# Reshaping a minibinder for a maize 14-3-3 protein

The target is a 14-3-3 domain-containing protein from Zea mays.

Target sequence: MCNRSIKKSRAYSLISSPKSGGGEELSVEERNLLSVAYKNVIGARRASWRIISSIEQKEEGRGNEAHAASIRAYRSKIETELARICDGILALLDSHLVPSAGGAESKVFYLKMKGDYHRYLAEFKSGAERKDAAESTMNAYKAAQVGPWCTC

Starting minibinder: MTEDEFDEMYDMVVKMIREFIENGDDGDDDFDDEFEKLMEYMYDNADDDDDVEEIFAIVARAVREVIIELEEE

Co-folded model of the target and the binder:
Amino acid sequence: MCNRSIKKSRAYSLISSPKSGGGEELSVEERNLLSVAYKNVIGARRASWRIISSIEQKEEGRGNEAHAASIRAYRSKIETELARICDGILALLDSHLVPSAGGAESKVFYLKMKGDYHRYLAEFKSGAERKDAAESTMNAYKAAQVGPWCTC
Amino acid sequence: MTEDEFDEMYDMVVKMIREFIENGDDGDDDFDDEFEKLMEYMYDNADDDDDVEEIFAIVARAVREVIIELEEE
Repeated sequence: MCNRSIKKSRAYSLISSPKSGGGEELSVEERNLLSVAYKNVIGARRASWRIISSIEQKEEGRGNEAHAASIRAYRSKIETELARICDGILALLDSHLVPSAGGAESKVFYLKMKGDYHRYLAEFKSGAERKDAAESTMNAYKAAQVGPWCTC
Repeated sequence: MTEDEFDEMYDMVVKMIREFIENGDDGDDDFDDEFEKLMEYMYDNADDDDDVEEIFAIVARAVREVIIELEEE
């Protein structure tokens, strides 16, 4: 059963129409709803990618090139969806959520999210894009650890 | 493979995806291990390339089912 209050929240509005996000800080409840929604959406596709990649590799090992090629096309579709989701939440984090965070706890929460979604990009990206995503992951996690009372 | 075996496989994949989502990053290694065991089972029981194509279709369907369920539209 769908929770109707979740569908009417500002968190749901940001998920549905990210470019319509305001400058007001989300409440703790709205922030958690946003985090859970993106975790669910990205998690299903991360699982799919892992499964499909394994099947692709097994078919290549069996010499089944035609089947491997069709699986690769599906994996590419999943990768497009993964990139869209990650890029969407990362843009929202950079343009609205991190700048609007008023306290250290909120800022740490969003910077950790930023690290997480860059890490998810690195799972399926390759070459320069993977290296860029890995660097962004590390930078975001470092920023989350060195809040306003940093000892660095 | 029989239709009953494909149905069991579908349910197992759906369960694994749901657990992966629930466990978050803490469950990534466990998911990979359990999925590899499932893949070995599926391939050991596949009689021909038609069975392998059905395995792929079942996985794709299970993924779509979980995605639809989670998006709550």

All structures and binding effects described here are computer predictions, not measurements.

Step 1. With Y43Q, V66M and L70H, the design scores far below the starting one. In the binder's second helix, Y43 lies against target K58 and hydrogen-bonds to target E59, while the smaller glutamine only grazes K58. In the third helix, M66 hardly reaches target A44, and H70 keeps the contact with target N40. Losing the tyrosine's grip is a plausible cause, though the replacements are not tested separately.

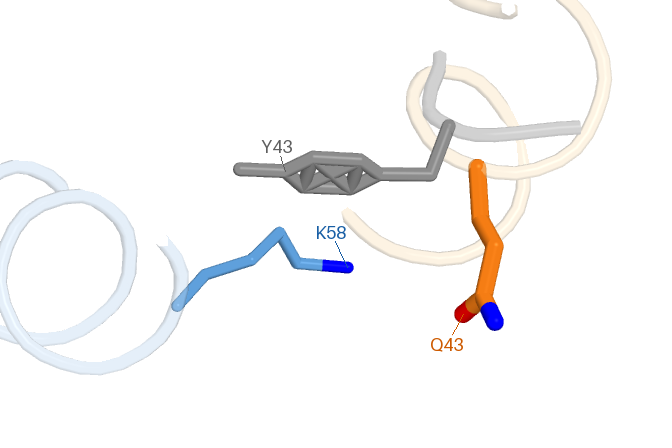
Y43Q beside target K58, with the old binder laid onto the new pose and the old side chain gray, the new one orange and the target blue. The close-ups each come from a single predicted structure, whose polar contacts are dashed; some don't hold up in repeat predictions, and the text doesn't count them.

Step 2. The pair D4A and F20E lowers predicted affinity. Binder position 4 makes no lasting contact either way, which points to F20. This first-helix ring spreads across target G43, R46, A47 and R50. Glutamate still touches A47 and forms a salt bridge with R50, but that apparently cannot replace a broad, flat surface.

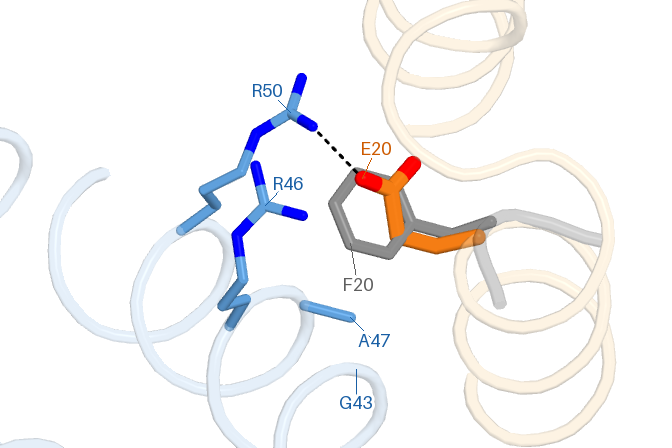
F20E with target G43, R46, A47 and R50.

Step 3. Together, E22Q and E71I are predicted to diminish binding. Binder E22 has a backbone hydrogen bond to target K39, which Q22 only brushes, and I71 gives up a faint contact with target R45. Each replacement removes a negative charge near a basic target residue, which may matter, but such small contact changes explain little.

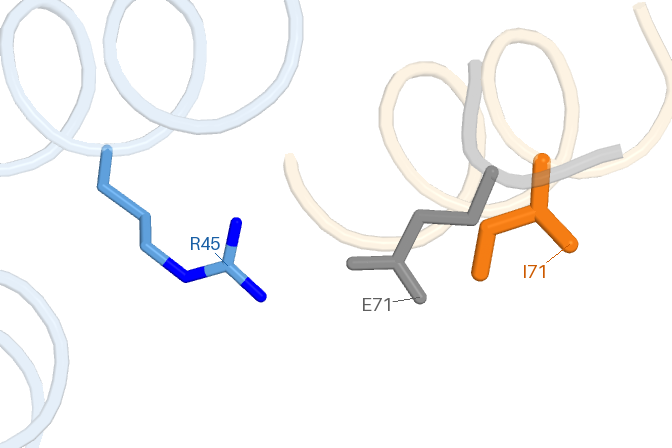
E71I near target R45.

Step 4. Making E53D and L70Y leaves predicted affinity about the same. The binder's D53 hydrogen-bonds to target H67, where glutamate simply rested against it, and Y70 adds target R4 to the existing contact with N40. The new interactions bring no net benefit, so the starting design stays.

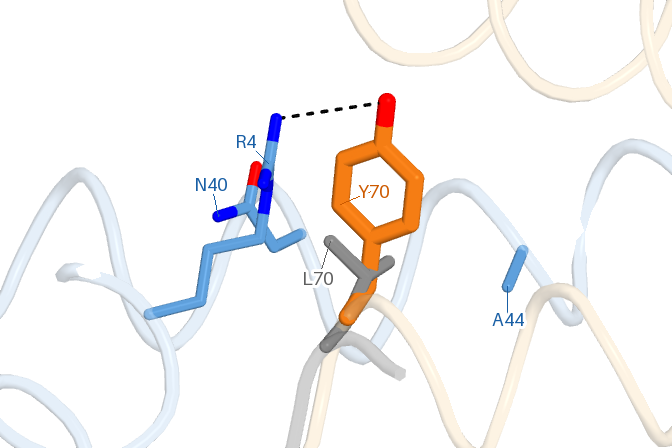
L70Y with target R4, N40 and A44.

Step 5. F20N, I21L and E71N give a design that scores far below the start. Where the binder's F20 covers a whole patch, the small, polar asparagine merely skims target G43 and R50. Next door, L21 keeps target N40 and G43 but loses A44, while N71 stays marginal. Thinner packing along the first helix is the likely cost.

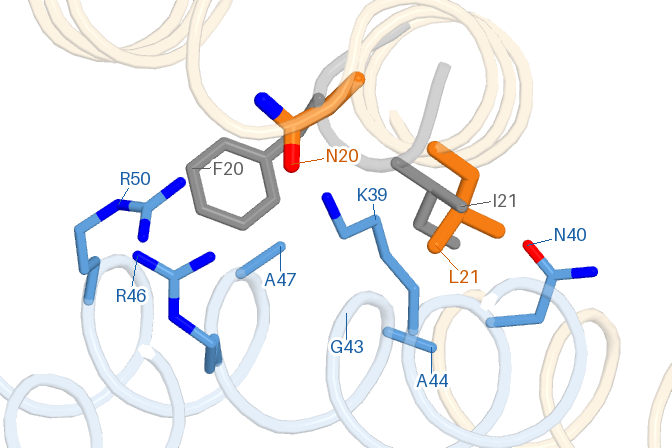
I21L and F20N beside the target stretch from K39 to R50.

Step 6. The combination E22Q, Y43W and E72Q makes no real difference to predicted binding and is not kept. Binder W43 loses the hydrogen bond to target E59 but lies against I55 and K58, suggesting that a large ring can suffice here. Q72 is away from the target. Q22 retains the backbone bond to target K39 this time, so glutamine does not necessarily break it.

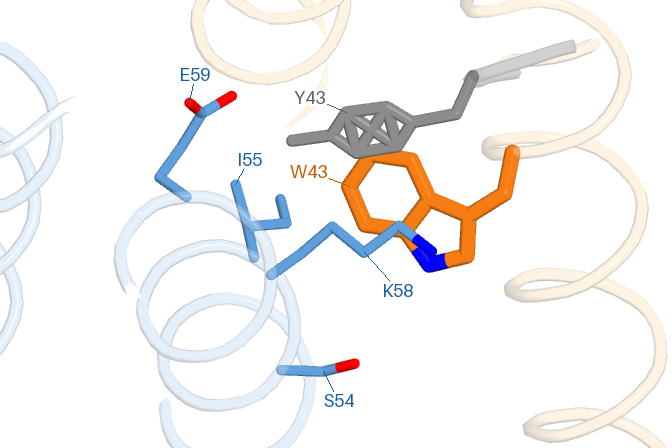
Y43W with target S54, I55, K58 and E59.

Step 7. Predicted affinity is lower with F20Y, E53S and R64I. The binder's Y20 still covers target G43, R46 and A47 and hydrogen-bonds to R46 and R50, although binder D28 loses its salt bridge to R46. The short S53 hardly reaches target H67, and binder position 64 stays out of contact. Either lost interaction could contribute.

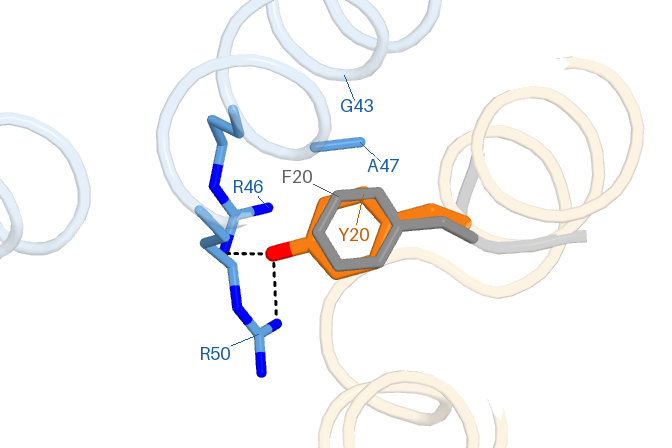
F20Y with target G43, R46, A47 and R50.

Step 8. With E53R and A60K, the design scores far above the start and becomes the best design so far. Both sit in the binder's third helix. R53 rests against target H67 as glutamate did, while K60 lies along target Y74, which alanine scarcely reached. Lysine's long carbon chain suits an aromatic face, and both replacements also offset some of this acidic binder's charge. Either effect may help, and the credit cannot be divided.

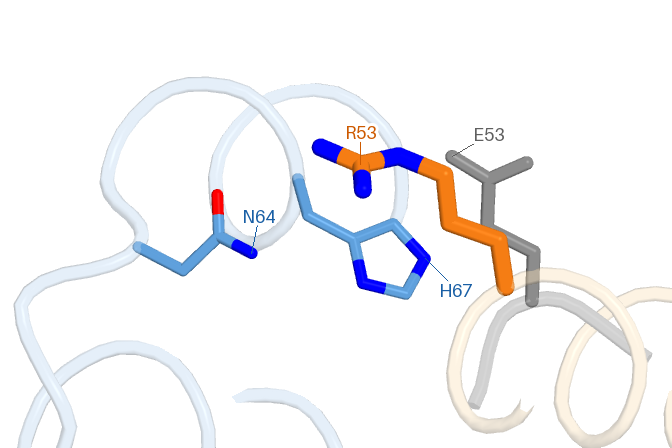
E53R near target N64 and H67.

Step 9. F20D, V59R and I67V are predicted to diminish binding sharply relative to the step 8 design. The variant cannot be placed reliably on the target, so its contacts are unknown. It removes the binder's F20 ring, shortens the side chain touching target R45, and puts a bulky charge where V59 meets the hydrophobic target I51. Any of these could unsettle the interface.

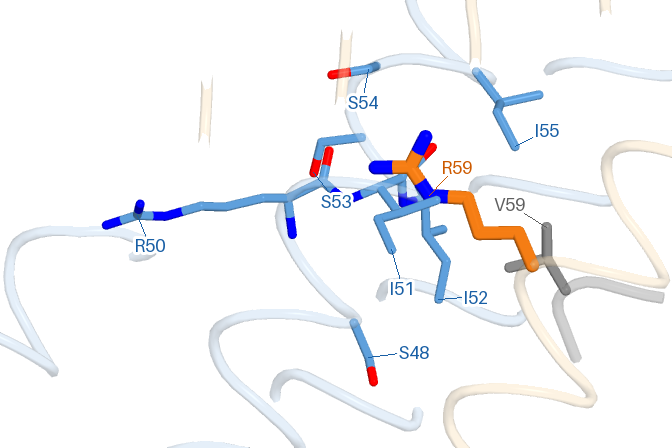
V59R laid onto the earlier design's pose, beside target S48 and R50 through I55.

Step 10. After I17M and R53K, predicted affinity is essentially unchanged, and neither is carried forward. In the binder's first helix, methionine keeps target A44 and A47 and extends to I51. Binder K53 meets target H67 just as arginine does. Both positions seem to tolerate a chemically similar side chain.

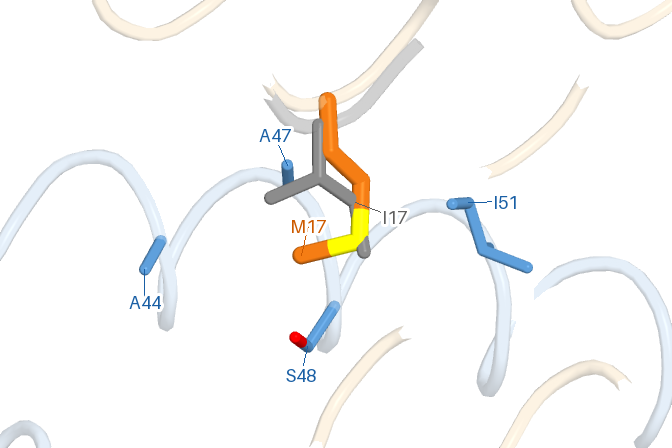
I17M with target A44, A47, S48 and I51.

Step 11. A variant carrying F20Y, I67L and L70I scores level with the best design so far, which stays. Binder Y20 covers target G43, R46 and A47 and hydrogen-bonds to R46. L67 preserves the contact with target R45, and I70 touches target V41 as well as N40. Tyrosine therefore appears acceptable at position 20, hinting that step 7's drop involves its other replacements.

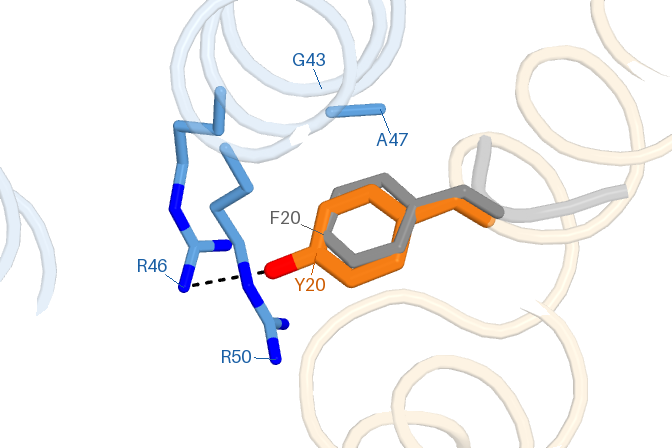
F20Y beside target G43, R46, A47 and R50.

Step 12. Introducing M42I and F56V lowers predicted affinity. Binder M42 only brushes target I55, so its replacement gives up little. In the third helix, however, F56 nestles among target I52, I71 and Y74. Valine keeps I71 and picks up I55 but loses I52 and Y74, and is probably too small for this hydrophobic patch.

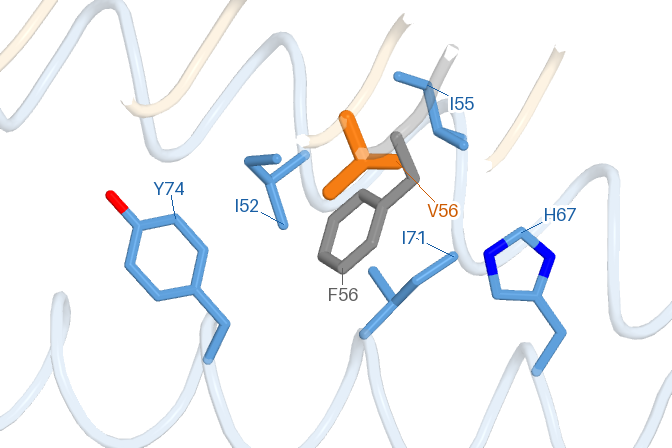
F56V among target I52, I55, H67, I71 and Y74.

Step 13. With I17W and F20Q, predicted affinity is much lower. The binder's W17 trades target A44 for S48 and I51 while keeping A47. Q20 makes only glancing contact with target G43, A47 and R50, and binder I21 slips off G43. This resembles the earlier losses of the ring at position 20, though the bulky tryptophan may share the blame.

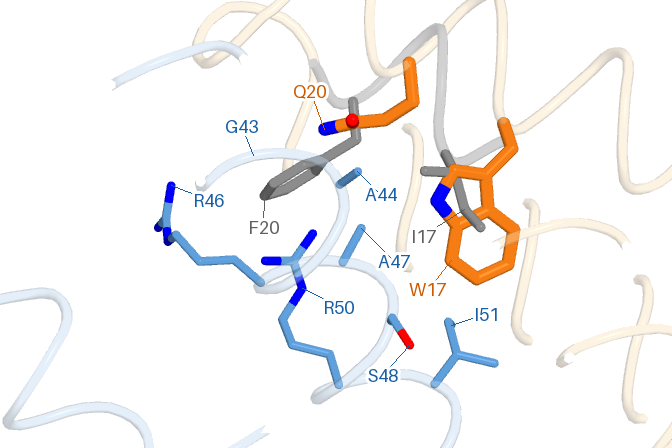
I17W and F20Q beside the target stretch from G43 to I51.

Step 14. F35P combined with K60F scores below the best design so far. Binder P35 keeps target I51 and swaps R50 for S54, but proline is likely to strain the second helix. F60 reaches target I52, I71 and Y74, while binder F56 loses I52 and Y74. The new ring seems to displace its neighbor instead of adding to the interface.

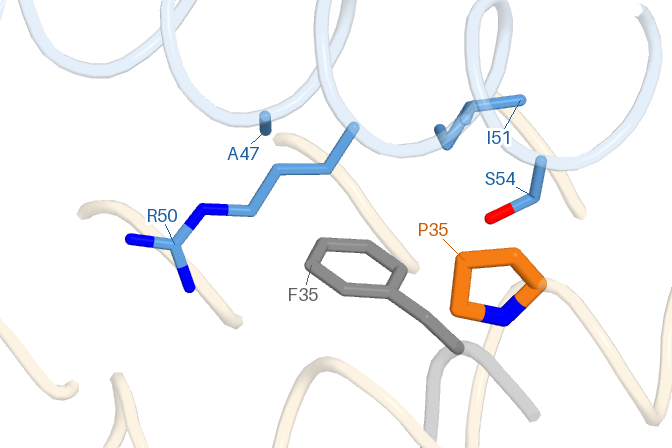
F35P with target A47, R50, I51 and S54.

Step 15. The replacements F20H, I21F and I67Y are predicted to diminish binding. Binder H20 touches target G43 and A44 but leaves R46, A47 and R50. F21 has no lasting contact where isoleucine fitted against target N40, G43 and A44. Y67 keeps target R45 and adds a hydrogen bond to target E81, evidently too little to offset the first helix's losses.

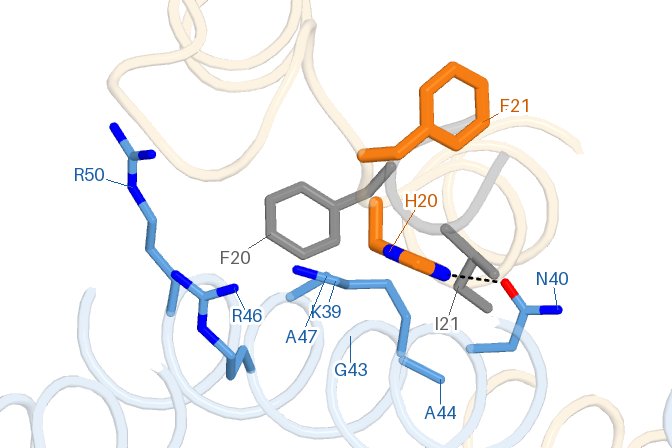
F20H and I21F beside the target stretch from K39 to R50.

Step 16. M39L, V52Y and I67M are predicted to boost binding, and this becomes the best design so far. In the binder's second helix, L39 adds target K58 to its contacts with S54 and I55. In the third, Y52 lies against target R62, whereas valine touched E59, and M67 reaches target A44 as well as R45. Broader packing, including against the long side chains of lysine and arginine, may explain the shared gain.

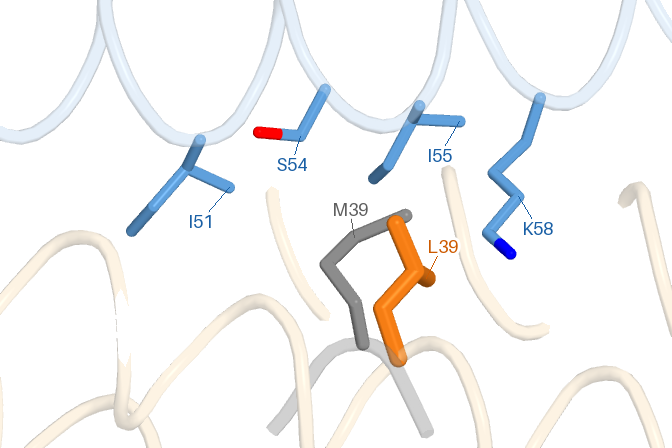
M39L with target I51, S54, I55 and K58.

The overall best design comes from step 16. It carries M39L, V52Y, E53R, A60K and I67M, scores far above the start, and has a confidently predicted interface.

Final sequence: MTEDEFDEMYDMVVKMIREFIENGDDGDDDFDDEFEKLLEYMYDNADDDDDYREIFAIVKRAVREVMIELEEE

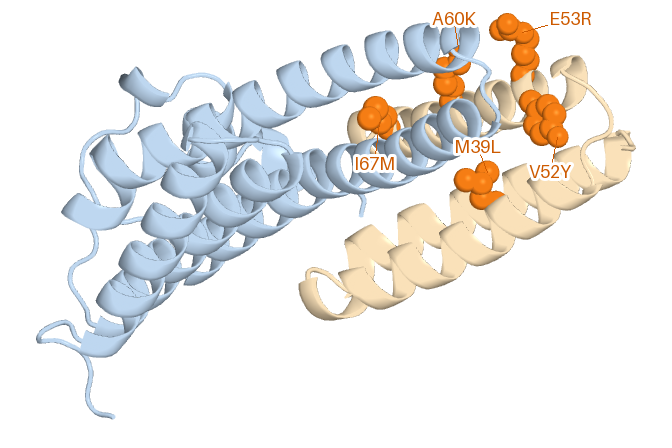
The final complex, with the target pale blue, the binder pale orange and side chains that differ from the start as orange spheres.

For this target, the predictions favor a hydrophobic binder face with acidic residues alongside. Binder position 20 is best served by phenylalanine or tyrosine over target G43, R46 and A47, flanked by aliphatic residues at 17 and 21. Binder F31, F35, L39 and V59 cover the target surface around I51 and I55, and F56 supplies a large ring for target I52, I71 and Y74. Binder D25, D28 and D32 pair with the target's cluster of R46, R50 and R119, and binder D49 with target R62, although these acids are never varied.

The predictions also favor a large aromatic at binder position 43 against target K58, and long basic side chains at 53 and 60 against target H67 and Y74. Tyrosine at 52 and methionine at 67 belong to the last improvement, while position 70 accepts several hydrophobic side chains. The choices to avoid, each seen only alongside other replacements, are small or polar substitutes for the rings at 20, 43 and 56, arginine at 59, proline at 35, and bulky rings at 17, 21 or 60.